The starting design was a nanobody whose three binding loops (CDRs) rested on a largely helical surface of an HxlR family transcriptional regulator from Sporomusa ovata. None of these binders was made or tried in a laboratory, so every structure and outcome is a prediction.

Target sequence: MEITKCPIEITLSLISGKWTILIIRELLEAGKRFGELHKSIRPISAKILTQQLREMETNGLIERKVFSEIPPRVEYSLTPLGKSLLPIMVAMRNWGLNATSKHKTKCHYCKQCEPV

Starting nanobody: EVKLVESGGGLVQPGGSLRLSCAASGSTSSPIHMGWYRQTPGKQRDLVADIYRDGSTGYGDSVKGRFTISRDNTKNTVYLQMNSLKPEDTAVYYCYGIDRSFNGYWGQGTQVTVSS

Structure prediction before any mutation:
């Protein structure tokens, strides 16, 4: 990988997609099938989820595994690179909370990160 | 909210073993990431070991091969088996956990002392 940009810009390009953080959250729990991800990440369409998973696979954040059972089972899981994003997500959440704490503002978006 | 309760610390002779436990309560699901940090006076907390819900693990260089982290997702509990303990392992050991909303939680710490 050539470094032709600021490293922060590289990180942003990998995680700034509308659905990227939610997909990572689901896969931090376990590898999951497409249908499981689709059900968990409402209201994403199947078409958009497919596109996001392909982009994340191309970027090395996830891998697609095919298991040789009958019928074949396909799962998506985080790579070590994908898992390494977790501390960044925690820091971003903490920063956001701290940035609003002095204004007595309750963050309703924190509930969007909780299971439905 | 998640609450972390540590146990298993104490005094042990060099070469001895201890097993630390950390139970997560107050959540409907296991934390997506749990682990242990340790702190000696005047220093920052250092990563000892961590574990994801899928069982993948990481270790700090100074403990690799001597410590083993494991988890029981049905009990929302993480364990740290510490073997071949050395005086430099003396520290307060803190459990941490990260939930689905990327909230980080810390236990109150348990003292481990390795001394002859």
């Amino acid at each position: 990988m050539e470094i032709t940009k600021c490293p922060i810009e590289i990180t942003l390009s990998l995680i700034s997609g509308k659905w990227t953080i939610l997909i990572i959250r689901e896969l931090l729990e376990a590898g999951k099938r497409f249908g499981e991800l689709h059900k968990s990440i409402r209201p994403i369409s199947a078409k958009i989820l497919t596109q996001q998973l392909r982009e994340m696979e191309t970027n090395g954040l996830i891998e697609r595994k095919v298991f040789s059972e009958i019928p074949p089972r396909v799962e998506y899981s985080l790579t070590p690179l994908g898992k390494s994003l977790l501390p960044i997500m925690v820091a971003m959440r903490n920063w956001g909370l701290n940035a609003t704490s002095k204004h007595k503002t309750k963050c309703h978006y924190c509930k969007q990160c909780e299971p439905v | 909210e998640v609450k972390l309760v540590e146990s298993g610390g104490g005094l042990v002779q060099p070469g001895g073993s201890l097993r630390l436990s950390c139970a997560a309560s107050g959540s409907t699901s296991s934390p997506i990431h749990m682990g242990w940090y340790r702190q000696t006076p005047g220093k920052q907390r250092d990563l000892v070991a961590d574990i994801y819900r899928d069982g993948s693990t990481g270790y700090g260089d100074s403990v690799k091969g001597r410590f083993t982290i494991s988890r029981d997702n049905t009990k929302n509990t993480v364990y740290l088996q510490m073997n071949s303990l050395k005086p430099e392992d003396t520290a307060v050991y803190y459990c941490y956990g990260i939930d689905r909303s990327f909230n980080g939680y810390w236990g109150q710490g348990t003292q481990v002392t390795v001394s002859s």

Residues are numbered sequentially along each chain, without an antibody numbering scheme. In CDR1, I32 and H33 lay against the target's L28 and L86. In CDR2, Y52, D54 and S56 gathered around the target's K83, while R53 touched its E29. CDR3 placed I98 and F102 on a hydrophobic patch including L86 and V90, paired R100 with the acidic E26 and E29, and reached the target's R93 through S101 and N103.

Each step made one or two replacements in the working design, the best so far, and was compared with it. Replacements always name binder residues.

## Step 1: H33N

H33, in CDR1, rested on the target's L86 and was exchanged for a smaller polar residue, asparagine. The variant outperformed the starting design in silico, and H33N was carried forward. N33 touched the same leucine, so the contacts did not explain the gain.

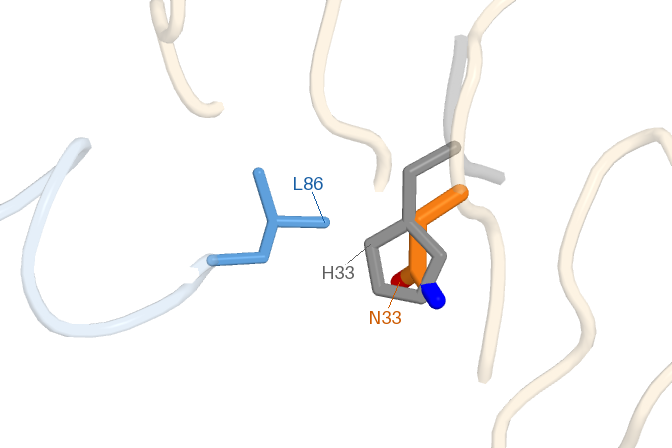
H33N beside the target's L86, with the old side chain gray, the new one orange and target residues blue. Dashes in these pictures mark polar contacts in a single prediction; a bond that most other predictions lack is treated as absent in the text.

## Step 2: I98M and R100Y

In CDR3, I98 lay on the target's L86 and V90. R100 formed salt bridges with E26 and E29, touched P115 and sat near the like-charged R25. This pair underperformed by a wide margin in silico, and the variant could not be placed reliably. Tyrosine cannot form salt bridges, a plausible cause, though the more flexible methionine may have contributed.

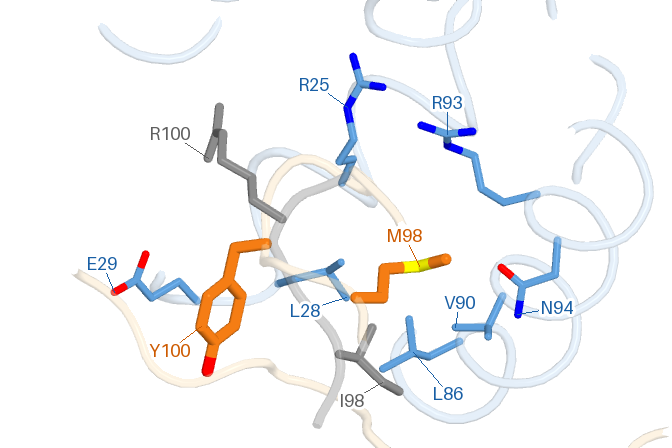
I98M and R100Y with the target's R25, E29, L86 and V90.

## Step 3: S101D

S101, in CDR3, hydrogen-bonded to the target's E114 and, through its backbone, to R93. With aspartate there, the design held level in silico, and the replacement was not kept. D101 retained the backbone bond, formed a salt bridge with R25 and touched Y109, but gave up E114. The gains and losses may have cancelled.

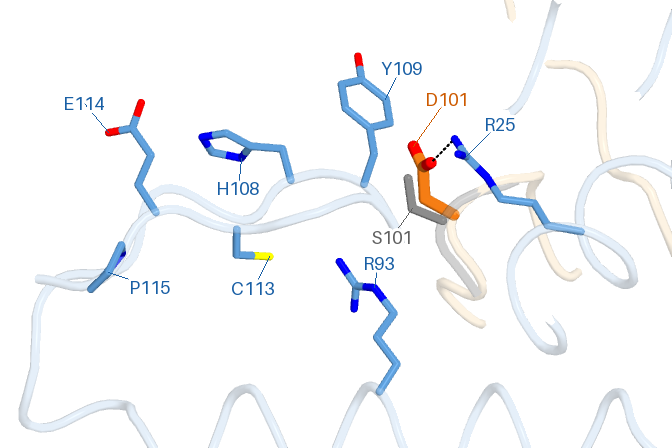
S101D among the target's R25, R93, Y109 and E114.

## Step 4: Y52T and R53H

The CDR2 residue Y52 covered the target's L28, K83 and L86 and hydrogen-bonded to the K83 backbone, while R53 only grazed E29. In silico, the variant badly underperformed the working design. No dependable binding pose emerged. Threonine is probably too short to cover what the ring did, although its effect could not be separated from that of R53H.

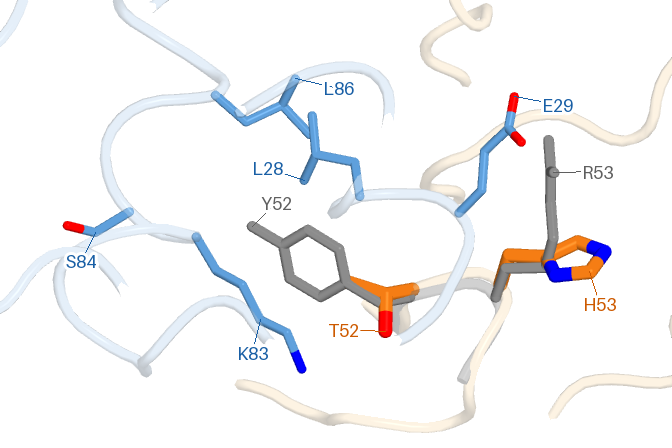
Y52T and R53H laid onto the earlier pose, near the target's L28, E29, K83 and L86.

## Step 5: R53H and F102A

R53, at the edge of the target's E29, again became histidine. It was paired with alanine in place of F102, whose ring lay among R25, L28, L86, M89, V90 and R93. The result was severe underperformance in silico, with no trustworthy pose. Removing the ring would leave a hydrophobic patch uncovered, but R53H, shared with the previous step, remained a suspect too.

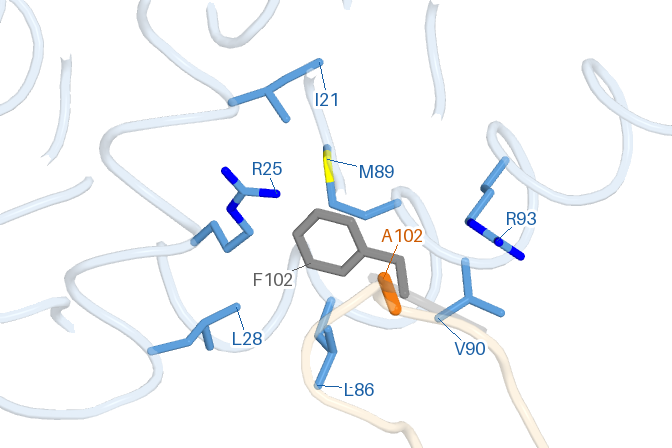
F102A laid onto the earlier pose, facing the target's R25, L28, L86, M89 and V90.

## Step 6: Y52W and G104Q

Tryptophan replaced Y52 over the target's L28, K83 and L86, and glutamine replaced G104, a CDR3 residue that brushed V90. The variant matched the working design in silico and was set aside. W52 covered the same residues without the hydrogen bond, Q104 reached V90, and the binder's R53 settled against E29. Position 52 apparently had room for a larger aromatic ring.

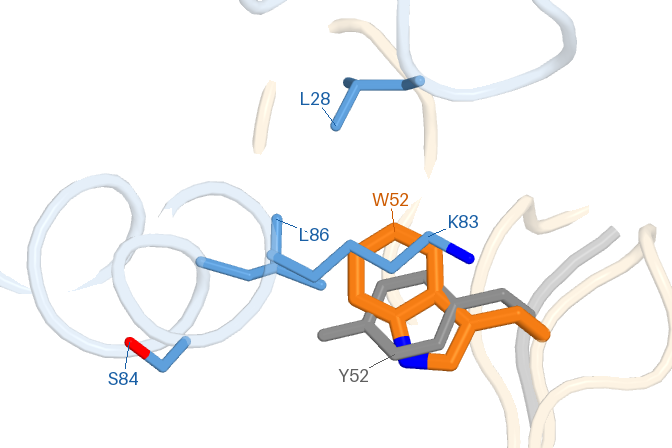
Y52W against the target's L28, K83 and L86.

## Step 7: Y52K and F102L

Two aromatic residues changed together: Y52, on the target's L28, K83 and L86, and F102, on the patch around M89. The design underperformed in silico, and its position on the target was uncertain. Lysine would bring positive charge close to K83, and leucine offers less surface than phenylalanine. Either could have been responsible.

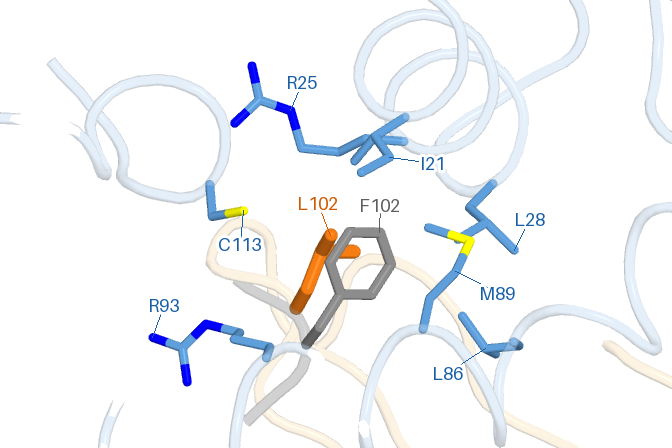
F102L near the target's I21, R25, L28, L86 and M89.

## Step 8: S56D

S56, in CDR2, hydrogen-bonded to the target's K83. Substituting aspartate made no appreciable difference in silico, so serine stayed. D56 turned the hydrogen bond into a salt bridge. The binder's D54 already paired with that lysine, so a second negative charge may have had little to add.

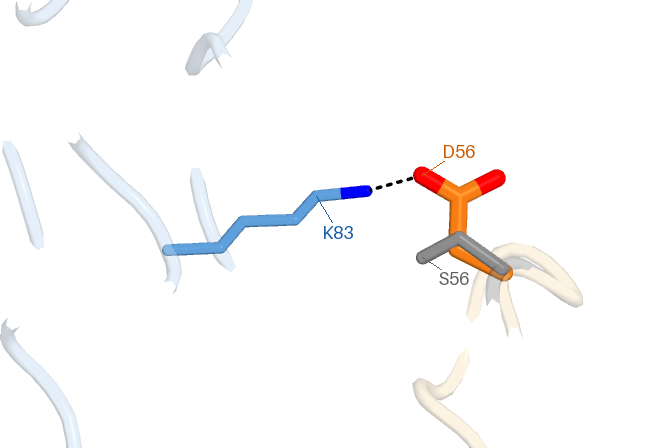
S56D beside the target's K83.

## Step 9: R100L and F102W

R100 held the salt bridges to the target's E26 and E29, and F102 covered the hydrophobic patch nearby. Together, the replacements underperformed heavily in silico and left no reliable pose. Leucine cannot pair with glutamates, and tryptophan may have been too bulky for the space, but neither was tried alone.

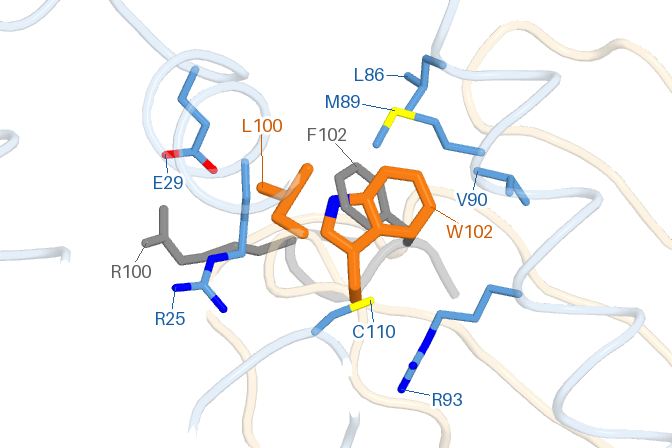
R100L and F102W with the target's R25, E29, L86, M89 and V90.

## Step 10: N103E

N103, in CDR3, lay against the target's R93 and hydrogen-bonded to it. The glutamate variant neither outperformed nor underperformed in silico and was not adopted. E103 stayed against R93 and formed a salt bridge. Burying a charge costs favorable contact with water, which may have offset the attraction.

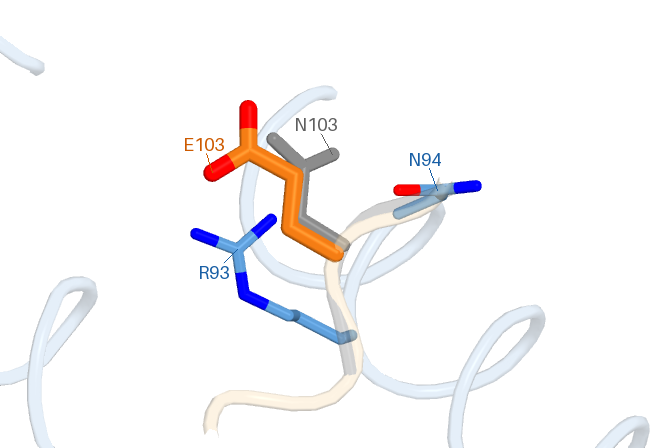
N103E next to the target's R93 and N94.

## Step 11: D54W

D54, in CDR2, formed a salt bridge with the target's K83. Tryptophan in its place greatly underperformed in silico, and the complex could not be modelled with confidence. This single replacement showed that the position mattered. The likely causes were the lost charge pair, the added bulk, or both.

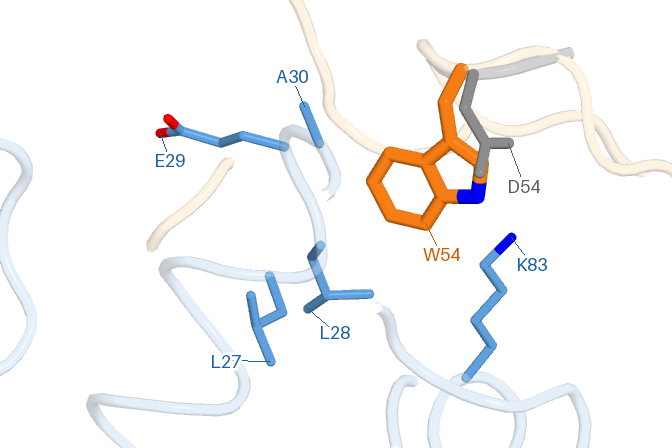
D54W laid onto the earlier pose, near the target's L28, E29 and K83.

## Step 12: Y96W and G104L

Y96 and G104, at opposite ends of CDR3, each only skimmed the target's V90. Enlarging both left performance in silico essentially unchanged, and neither replacement was kept. L104 leaned on V90, W96 made no lasting contact, and the binder's R100 came near the target's like-charged K32. As in step 6, extra contact with V90 from this edge seemed to offer little.

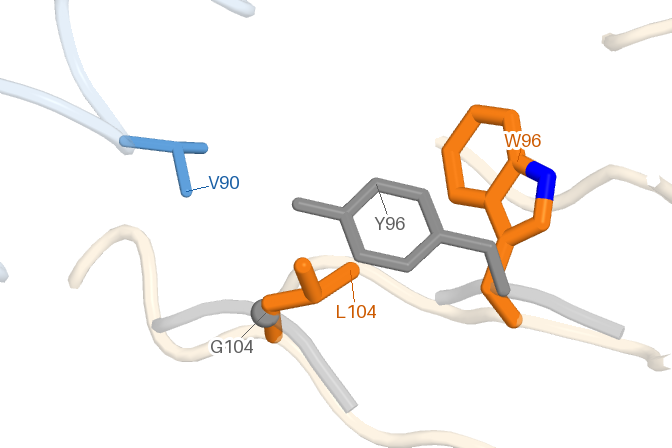
Y96W and G104L around the target's V90.

## Step 13: S56N

S56, hydrogen-bonded to the target's K83, this time became asparagine. It underperformed serine in silico. N56 had no consistent target contact, the binder's N33 and Y52 both lost L86, and Y52 lost its bond to the K83 backbone, although I32 gained E29. Serine and aspartate had both engaged K83, so losing that link may have let the loops shift.

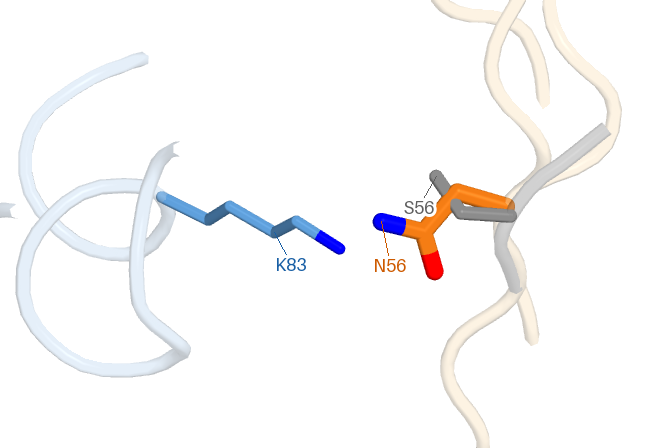
S56N and the target's K83, with the old binder laid onto the new pose.

## Step 14: S101Q and F102D

S101 bonded to the target's R93 and E114, beside F102 on the hydrophobic patch. In silico, the variant underperformed drastically, yielding no credible pose. Placing a carboxylate against L86, M89 and V90 was the likelier problem, though glutamine's share was unknown.

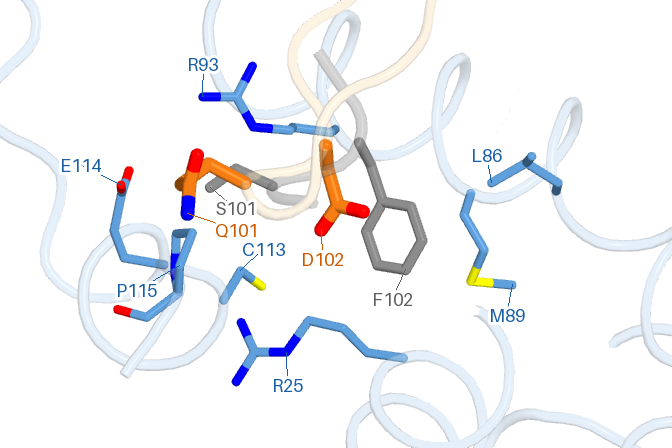
S101Q and F102D laid onto the earlier pose, near the target's R25, L86, M89, R93 and E114.

## Step 15: I32V and Y52F

I32, in CDR1, touched the target's L28, while Y52 covered L28, K83 and L86 and bonded to the K83 backbone. The pair outperformed the working design in silico, and both replacements were carried forward. V32 still touched L28, and F52 kept the ring's packing without the hydrogen bond. That bond therefore seemed dispensable, but the contacts did not reveal which replacement helped, or why.

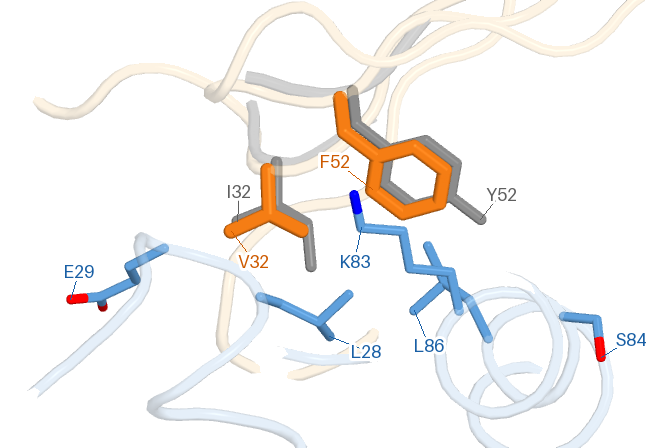
I32V and Y52F with the target's L28, K83 and L86.

## Step 16: S101D and N103V

Both CDR3 residues hydrogen-bonded to the target's R93, S101 through its backbone and N103 while also lying against it. This combination outperformed in silico and became the working design. D101 formed a salt bridge with R25 and touched Y109, while V103 rested on R93. Both hydrogen bonds disappeared, as did F102's contact with R93.

Valine may suit the hydrocarbon stretch of that arginine's side chain. However, N103V was never tried alone, and S101D had been neutral only in an earlier design, so the credit belonged to the pair.

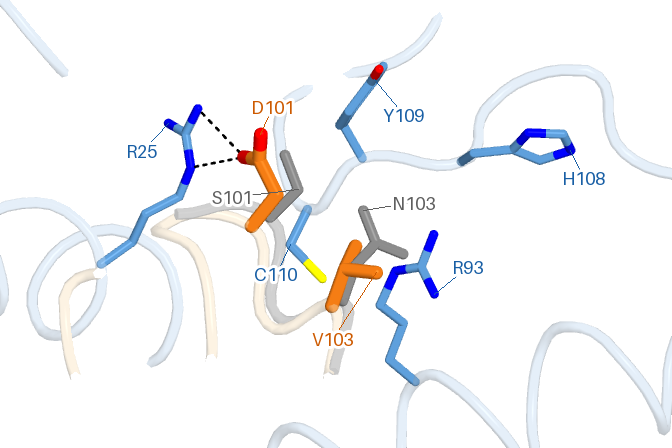
S101D and N103V beside the target's R25, R93 and Y109.

## Step 17: S29F and T57A

Neither S29 in CDR1 nor T57 in CDR2 had a persistent contact with the target. The variant tied with the working design in silico and was dropped. F29 and A57 also stayed clear of the target, which probably explained the lack of effect.

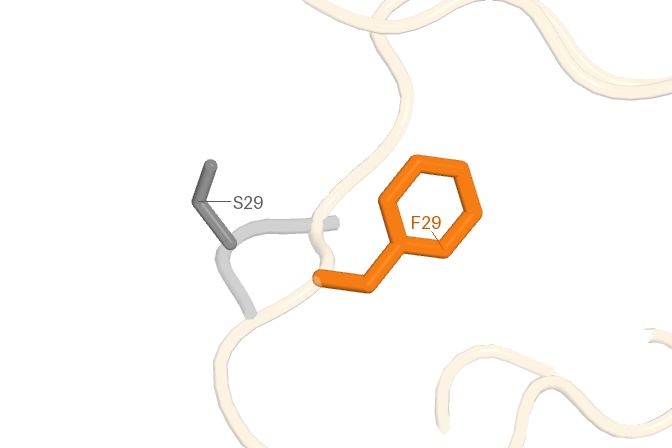
S29F, with no target residue close enough to draw.

## Step 18: N33V and F102E

N33 touched the target's L86, and F102 now contacted I21, R25, L28, L86, M89, V90 and C110. Underperformance in silico was pronounced, and no convincing pose was found. As in step 14, an acid was probably ill suited to this mostly nonpolar patch, though N33V may also have hurt.

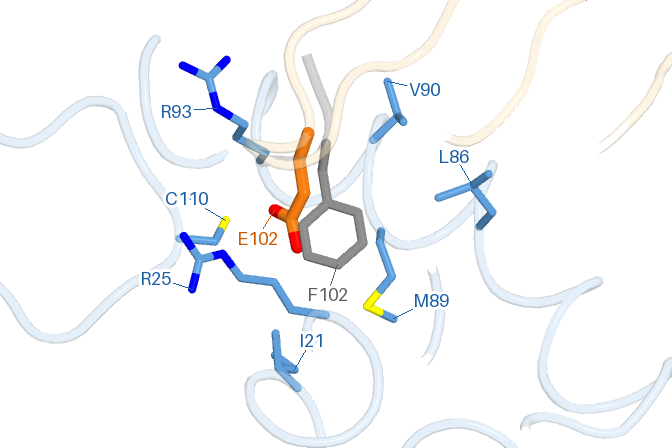
F102E laid onto the earlier pose, among the target's I21, R25, L86, M89 and V90.

## Step 19: F102I and V103L

F102 spanned the target's patch from I21 to V90, and V103 lay on R93. These hydrophobic replacements underperformed in silico. I102 kept L86, M89 and V90 but lost I21, R25, L28 and C110. L103 stayed on R93, and the binder's R100 lost its salt bridge with E26. Isoleucine seemed to lack the ring's reach, although V103L could have contributed.

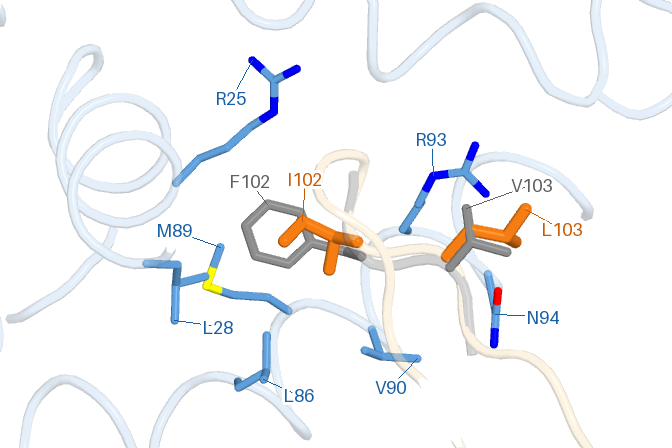
F102I and V103L with the target's L86, M89, V90 and R93.

## The final design

The best design came from step 16 and carried I32V, H33N, Y52F, S101D and N103V. It far outperformed the starting nanobody in silico, with a moderately confident predicted interface.

Final nanobody: EVKLVESGGGLVQPGGSLRLSCAASGSTSSPVNMGWYRQTPGKQRDLVADIFRDGSTGYGDSVKGRFTISRDNTKNTVYLQMNSLKPEDTAVYYCYGIDRDFVGYWGQGTQVTVSS

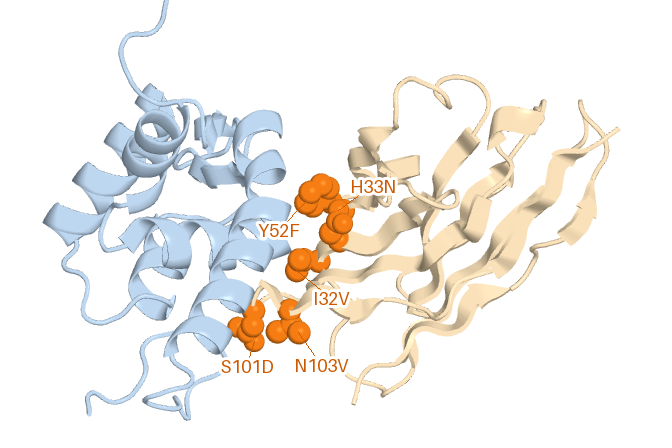
The final complex, with the target pale blue, the binder pale orange and side chains that differ from the start as orange spheres.

## What the target wants

The predictions favored a hydrophobic core, with the binder's F102 and I98 on the patch around the target's L86 and V90, and an aromatic ring at position 52 over L28, K83 and L86. Every variant lacking F102 underperformed, although each carried a second replacement.

Around that core, they favored complementary partners: the binder's D54 and either serine or aspartate at 56 for the target's K83, and R100 for its E26 and E29. D101 facing R25 was favored together with V103 on R93. Asparagine was preferred to histidine at 33, and valine at 32 was favored together with F52.

The predictions argued against tryptophan at 54 and asparagine at 56 and, less directly, against losing the ring at 52, the charge at 100 or the phenylalanine at 102. Adding a salt bridge by itself, or bulk at the rim, brought no predicted gain in binding.